# Fitting a minibinder to an Acinetobacter carrier domain

The surface this binder covers is a patch of helices and loops on a carrier domain-containing protein from Acinetobacter. Exposed phenylalanine, methionine and valine side chains lie there among polar and acidic ones.

Target sequence: MSHTALTLDGLRQTIANQLGIDASEIQNDDNLFMLGLDSVSLMTLVGQWREQGISVEFQDLVEEPTLEDWQLRLKLSPV

Starting binder, with three helices and 73 residues: MSAYEAMLARMKKRLKENLGDNDAEGLRFFTDFKAEIEAFLARAEADGSVYKRKIQDIKLFISYIDDAINLLR

Predicted starting complex, target first:
């Protein structure tokens, strides 16, 4: 099993791929929903993270939808 | 094509990739997902310390869940 995208830069690239834009267009404090990250994209991401053993709640991701907050939550997951 | 229409096209493509022909299971998932986030929104609205912008962000995301449900109908 591959452990990818657990760094800020890896997360940025993963989100950029979901959005179909260049990673340089995403700032660490950008509201990802305002950039167009939708509920289906979030479902895909959470599913992939859970397959890697990363446990995260949807409501935590929705509360502060930024790369910098999500990077912290994903690093601090108990799994 | 507007930014919103481009987002809907991406959602439709991703739904097909993730669910295949299993639209009924997708509908159950997003219906439950919507209920969970609506309960979260209600708690956030009741908490006087949560900024209005954060409330608007949660509402925006609920509208994306509604979009996913509509695409699966």
């Amino acid at each position: 099993m591959s452990h990818t995208a657990l760094t800020l830069d890896g997360l940025r690239q993963t989100i950029a791929n979901q959005l179909g834009i260049d990673a340089s267009e995403i700032q660490n404090d950008d509201n990802l929903f305002m950039l167009g990250l939708d509920s289906v994209s979030l479902m895909t991401l959470v599913g992939q993270w859970r397959e890697q053993g990363i446990s995260v709640e949807f409501q935590d991701l929705v509360e502060e939808p930024t790369l910098e907050d999500w990077q912290l939550r994903l690093k601090l997951s108990p799994v | 094509m507007s930014a919103y229409e481009a987002m809907l096209a991406r959602m439709k493509k991703r739904l097909k990739e993730n669910l295949g022909d299993n639209d009924a299971e997708g509908l159950r998932f997003f219906t439950d997902f919507k209920a969970e986030i609506e309960a979260f929104l209600a708690r956030a609205e009741a908490d006087g310390s949560v900024y209005k912008r954060k409330i608007q962000d949660i509402k925006l995301f609920i509208s994306y869940i509604d979009d996913a449900i509509n695409l699966l109908r």

Every structure and binding outcome here is a computed prediction, not a measurement. Each candidate mutates the best binder so far, called the reference, which at first is the starting design.

## Candidate 1

Is predicted binding gained or reduced with M11->H?

Greatly reduced. Binder M11, in helix 1, lies against target D38 and V40, whereas the histidine variant cannot be placed reliably. A rigid, polar ring probably substitutes poorly for a flexible, nonpolar chain.

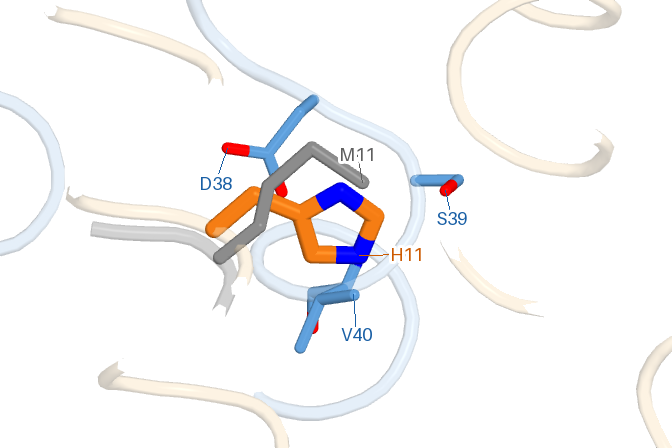
M11->H is overlaid on the reference pose, with the old side chain gray, the new one orange and target D38, S39 and V40 blue. Throughout, dashed lines are the polar contacts of just the one model drawn; the discussion ignores those that don't recur across predictions.

## Candidate 2

How does Y64->F alter the modelled interaction?

It changes little, so the reference stays. Binder Y64, in helix 3, touches target F33 and D38 and hydrogen-bonds to that F33's backbone. Phenylalanine gives up F33 but keeps D38 and a bond from its own backbone to target S39, suggesting that the hydroxyl is dispensable.

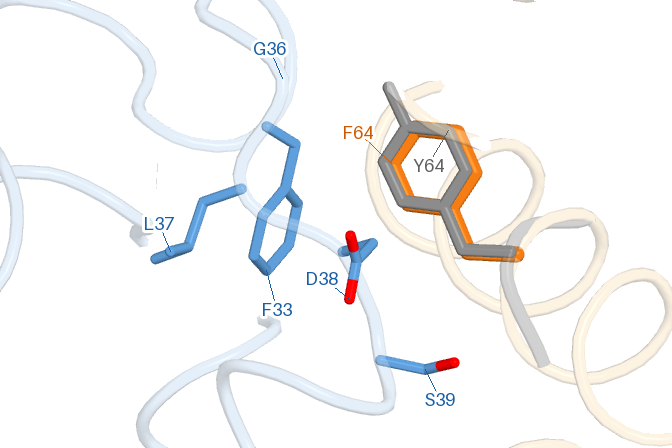
Y64->F is shown beside target F33, D38 and S39.

## Candidate 3

Imagine a binder differing from the reference only by F30->T. How would its predicted affinity compare?

It would be far lower. Binder F30, in helix 2, nestles against target S39, V40 and M43. With threonine, no dependable complex emerges, perhaps because this small, polar residue cannot cover the patch.

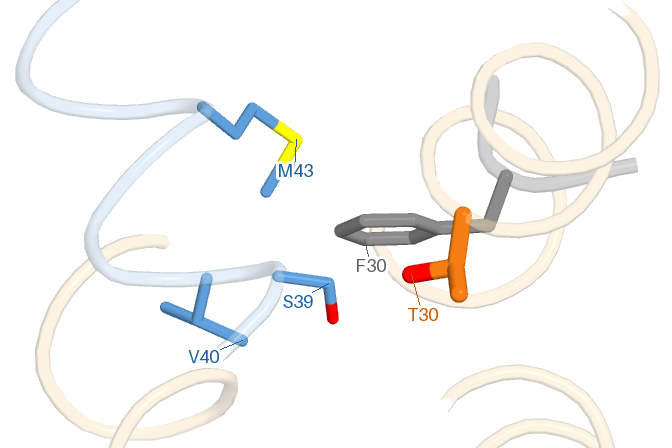
F30->T appears with target S39, V40 and M43.

## Candidate 4

Does F30->I raise or lower predicted binding?

It lowers it sharply. Isoleucine is hydrophobic, yet replacing the ring that meets target S39, V40 and M43 again leaves the binder's placement uncertain. Together, the substitutions at this position suggest that size and shape matter beyond hydrophobicity.

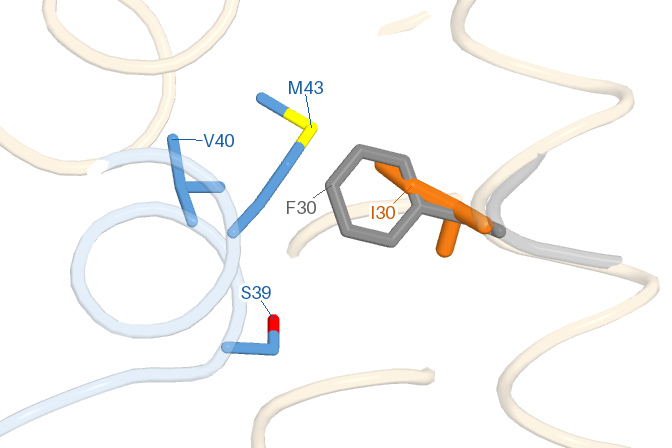
F30->I is overlaid on the reference pose near target S39, V40 and M43.

## Candidate 5

How does the binder mutation F33->L affect the computed interaction?

It is greatly enhanced, and this candidate becomes the reference. Both side chains reach from helix 2 to target F58. Elsewhere, binder M7, D57 and L60 pick up target G36, P65 and M34 respectively, while binder F61 leaves target D38. The smaller leucine may let the whole binder settle more snugly.

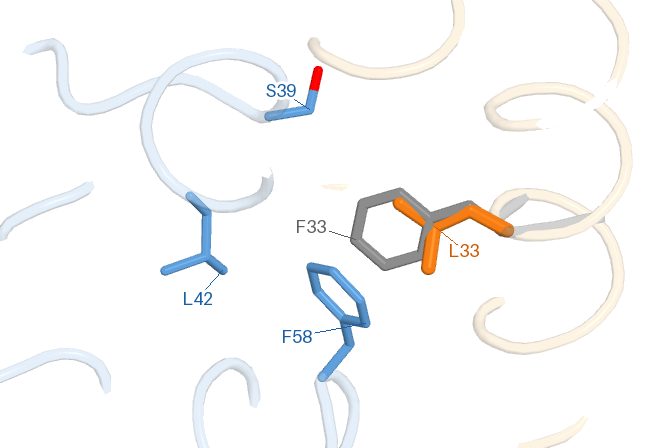
Binder F33->L is shown with target S39, L42 and F58.

## Candidate 6

Suppose only D57->N is added. How would predicted affinity compare?

It would be higher, and N57 joins L33 in the reference. This helix 3 position keeps its hydrogen bond to target N31 and its contact with P65, and now touches target E63 and bonds to its backbone. Asparagine can donate a hydrogen bond where aspartate cannot, and shedding negative charge near target E63 and E64 plausibly helps too.

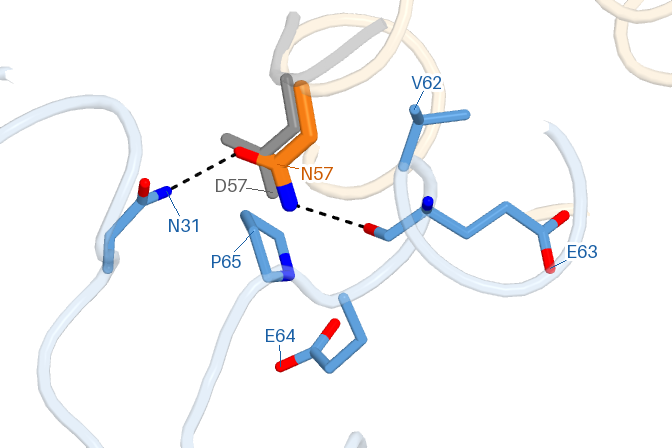
D57->N sits among target N31, E63, E64 and P65.

## Candidate 7

Is modelled binding gained or reduced with F40->L?

Neither; it is about the same, and the reference stands. Binder F40, in helix 2, spans target Q59, V62 and E63. Leucine reaches only Q59, and binder I58 also parts from V62, so these contacts seem to contribute little.

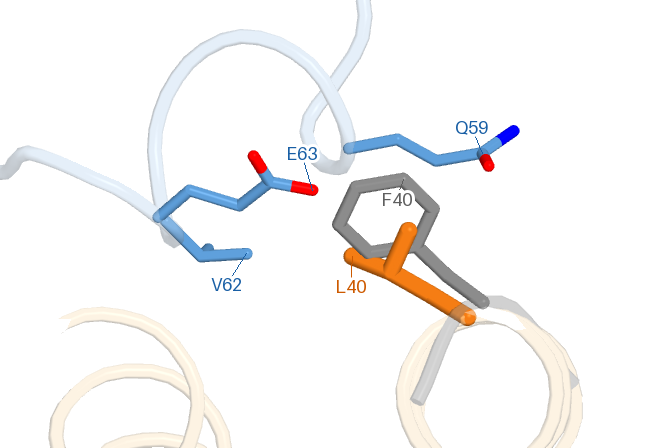
F40->L is drawn with target Q59, V62 and E63.

## Candidate 8

What does L15->F do to the predicted interaction?

It diminishes it. Binder L15, in helix 1, rests on target V40, which phenylalanine merely grazes. Binder R14 and N18 gain packing against target Q18 and T44 respectively, but this apparently cannot offset the ring's poorer fit.

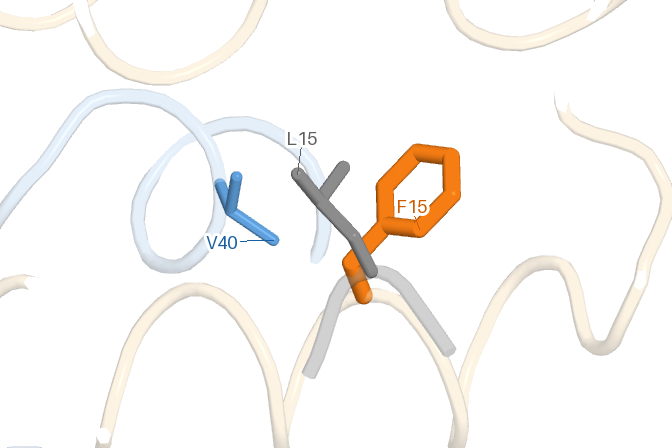
L15->F is shown next to target V40.

## Candidate 9

Picture the reference with I37->W alone. How would its computed affinity compare?

It would be much lower. Binder I37, in helix 2, meets target F58 and Q59, while tryptophan meets Q59 and V62. Binder F61 gains target F58, but binder N18, F29 and F30 lose target M43, F58 and S39 respectively. The bulky indole probably pushes other parts of the interface apart.

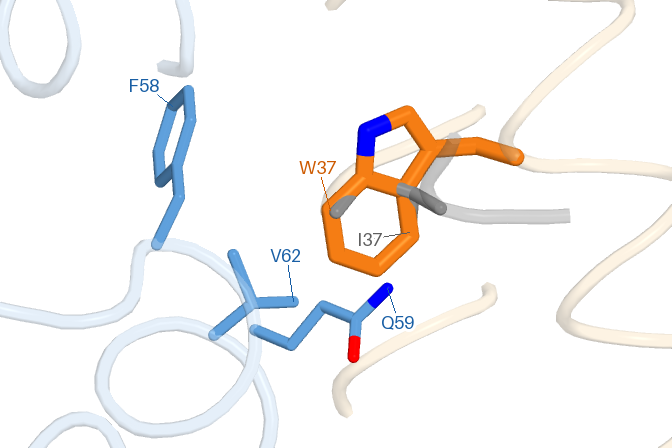
I37->W appears beside target F58, Q59 and V62.

## Candidate 10

Does predicted binding rise or fall with L15->V?

It falls. Valine still touches target V40, but binder N18 loses target M43. Since a larger and a smaller side chain both fare worse, leucine's length and shape seem well matched to this spot.

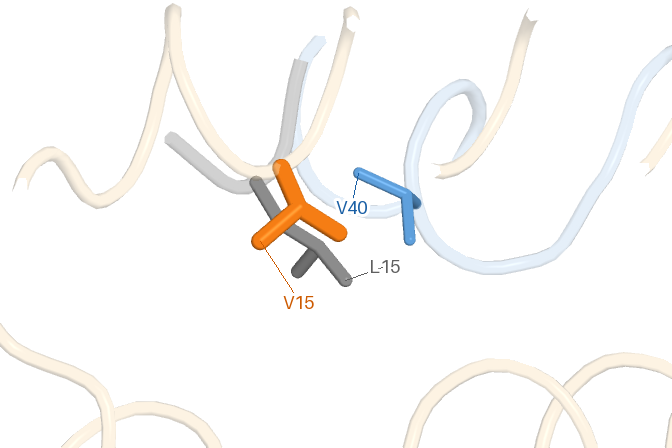
L15->V is drawn with target V40.

## Candidate 11

How does K54->Y alter the modelled interaction?

It is essentially unaltered, and lysine stays. Binder K54, in helix 3, leans on target E63, and tyrosine extends to E64 as well. The extra contact may just balance the loss of positive charge beside these glutamates.

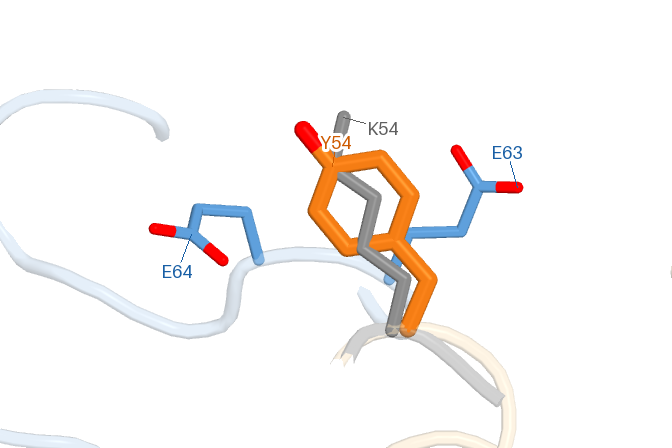
K54->Y is shown with target E63 and E64.

## Candidate 12

Imagine F40->Y, F61->V and Y64->W together. How would predicted affinity compare with the reference?

It would be far lower. Binder Y40 gains a hydrogen bond to target E63 but loses V62. In helix 3, V61 keeps target F33 and V62 while losing S39 and L42, and binder W64 no longer packs against S39, though its backbone bond persists. A cavity left by F61 is a plausible cause, but no mutation here is tested alone.

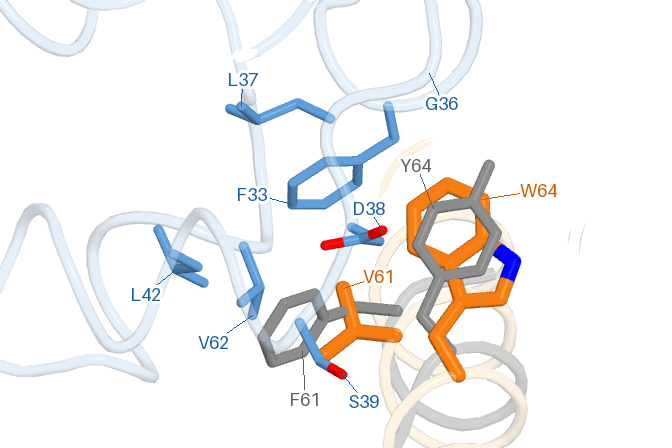
Y64->W and F61->V appear with target F33, D38, S39, L42 and V62.

## Candidate 13

Is computed binding gained or reduced with N18->D, F40->L and N70->G?

Neither; it is roughly level, and the reference holds. In helix 1, D18 preserves asparagine's contact with target M43 and hydrogen bond to T44. Binder L40 again retains only target Q59, and binder position 70 has no consistent partner on the target either way.

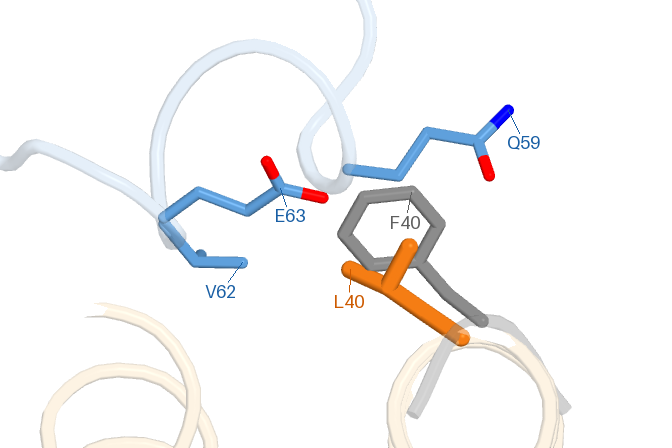
F40->L is shown near target Q59, V62 and E63.

## Candidate 14

How do L33->S, L60->W and Y64->T change the predicted interaction?

They greatly diminish it. Binder S33 still meets target F58. In helix 3, W60 keeps target F33 but loses M34, while T64 trades target F33 and L37 for extra hydrogen bonds to S39. Those bonds may be poor compensation for lost nonpolar packing, although the mutations' effects cannot be separated.

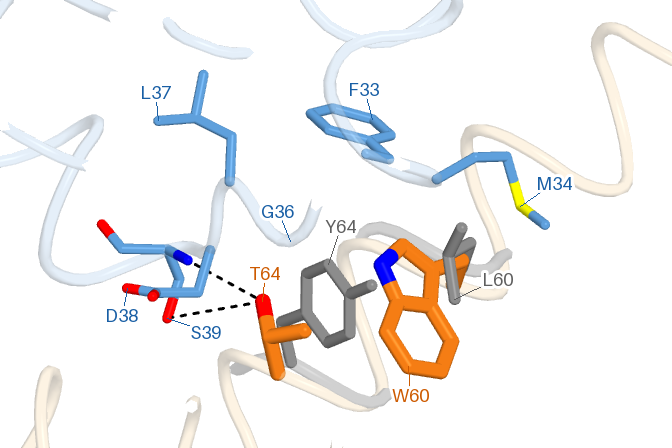
Y64->T and L60->W are drawn with target F33, M34, L37, D38 and S39.

## Candidate 15

If only R14->S distinguishes a binder from the reference, how does its expected affinity compare?

It is comparable, so the mutation is not kept. Binder R14, in helix 1, hydrogen-bonds to target Q18 and lies against V40, whereas serine only brushes V40. Arginine's contacts apparently bring little net benefit.

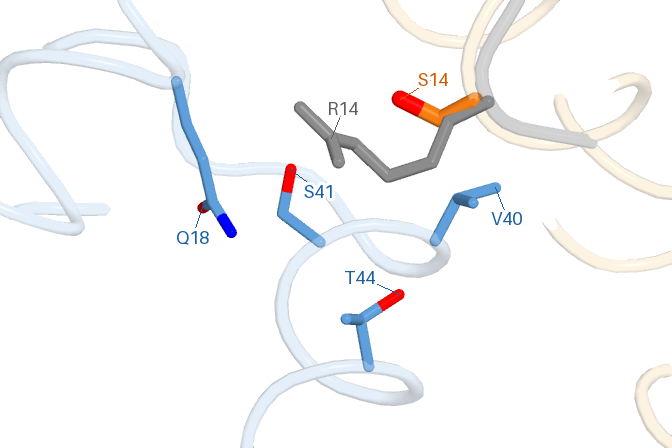
R14->S is shown with target Q18, V40, S41 and T44.

## Candidate 16

Is predicted binding gained or reduced with R14->L, L19->F and F40->L?

Gained, and all three enter the reference. Binder L14 drops the bond to target Q18 but covers V40, S41 and T44. Also in helix 1, F19 reaches target M43, where leucine had no lasting contact. Binder N18 loses its bond to target T44, and binder L40 keeps only target Q59. Since F40->L alone is neutral, broader nonpolar coverage by helix 1 probably explains the gain, though neither mutation there can be credited individually.

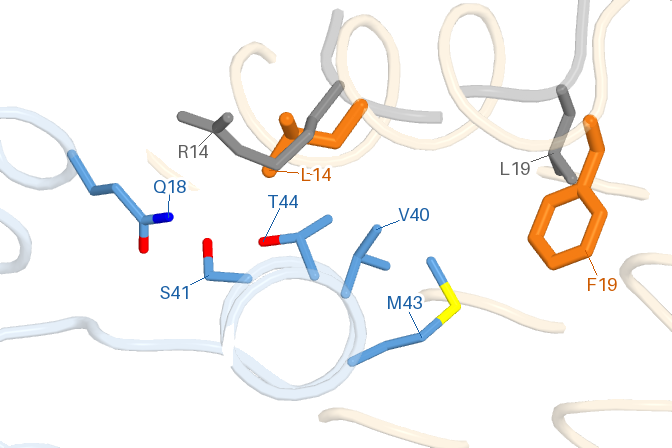
Binder R14->L and L19->F appear with target Q18, V40, S41, M43 and T44.

## Candidate 17

How do R10->L, L40->M and K54->A alter the modelled interaction?

They weaken it severely and are not kept. In the reference, R10 in helix 1 hydrogen-bonds to the backbones of target Q18 and G36 and touches target L19. Binder L40 and K54 meet target Q59 and E63 respectively. The variant has no trustworthy placement, so its contacts cannot explain the result; losing R10's bonds is one possibility.

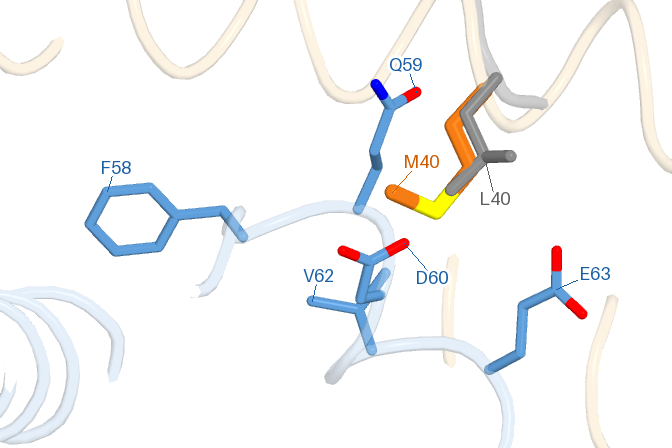
L40->M is overlaid on the reference pose beside target F58, Q59, V62 and E63.

## What this target wants from a binder

The best design is candidate 16, which carries R14->L, L19->F, F33->L, F40->L and D57->N. It has a confidently modelled interface and is predicted to bind far better than the start.

Final sequence: MSAYEAMLARMKKLLKENFGDNDAEGLRFFTDLKAEIEALLARAEADGSVYKRKIQNIKLFISYIDDAINLLR

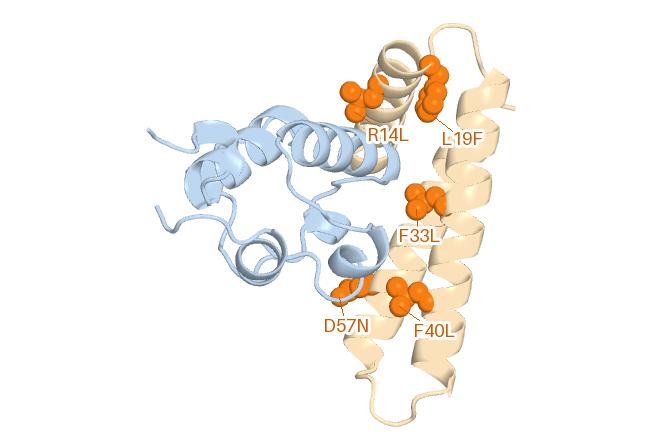
The final complex shows the target in pale blue, the binder in pale orange and the side chains that differ from the start as orange spheres.

The predictions favor closely fitted nonpolar side chains. Around target V40 and M43, they prefer binder M11, L15 and aromatic F30, with L14 and F19 as a joint extension. Against target F58, they prefer the medium-sized aliphatic side chains of binder L33 and I37. Binder L60, F61 and Y64 cover the region around target F33, although the evidence for keeping them comes from combined mutations, and phenylalanine also serves at 64.

Among polar residues, the predictions favor a neutral hydrogen-bond donor at binder position 57, beside the acidic loop, and more tentatively arginine at 10. Binder position 40 accepts leucine or phenylalanine, and 54 accepts lysine or tyrosine.

The binder changes they disfavor are histidine at 11, phenylalanine or valine at 15, smaller branched residues at 30, and bulky rings at 33 or 37. On this surface, a side chain's fit appears to matter as much as its hydrophobicity.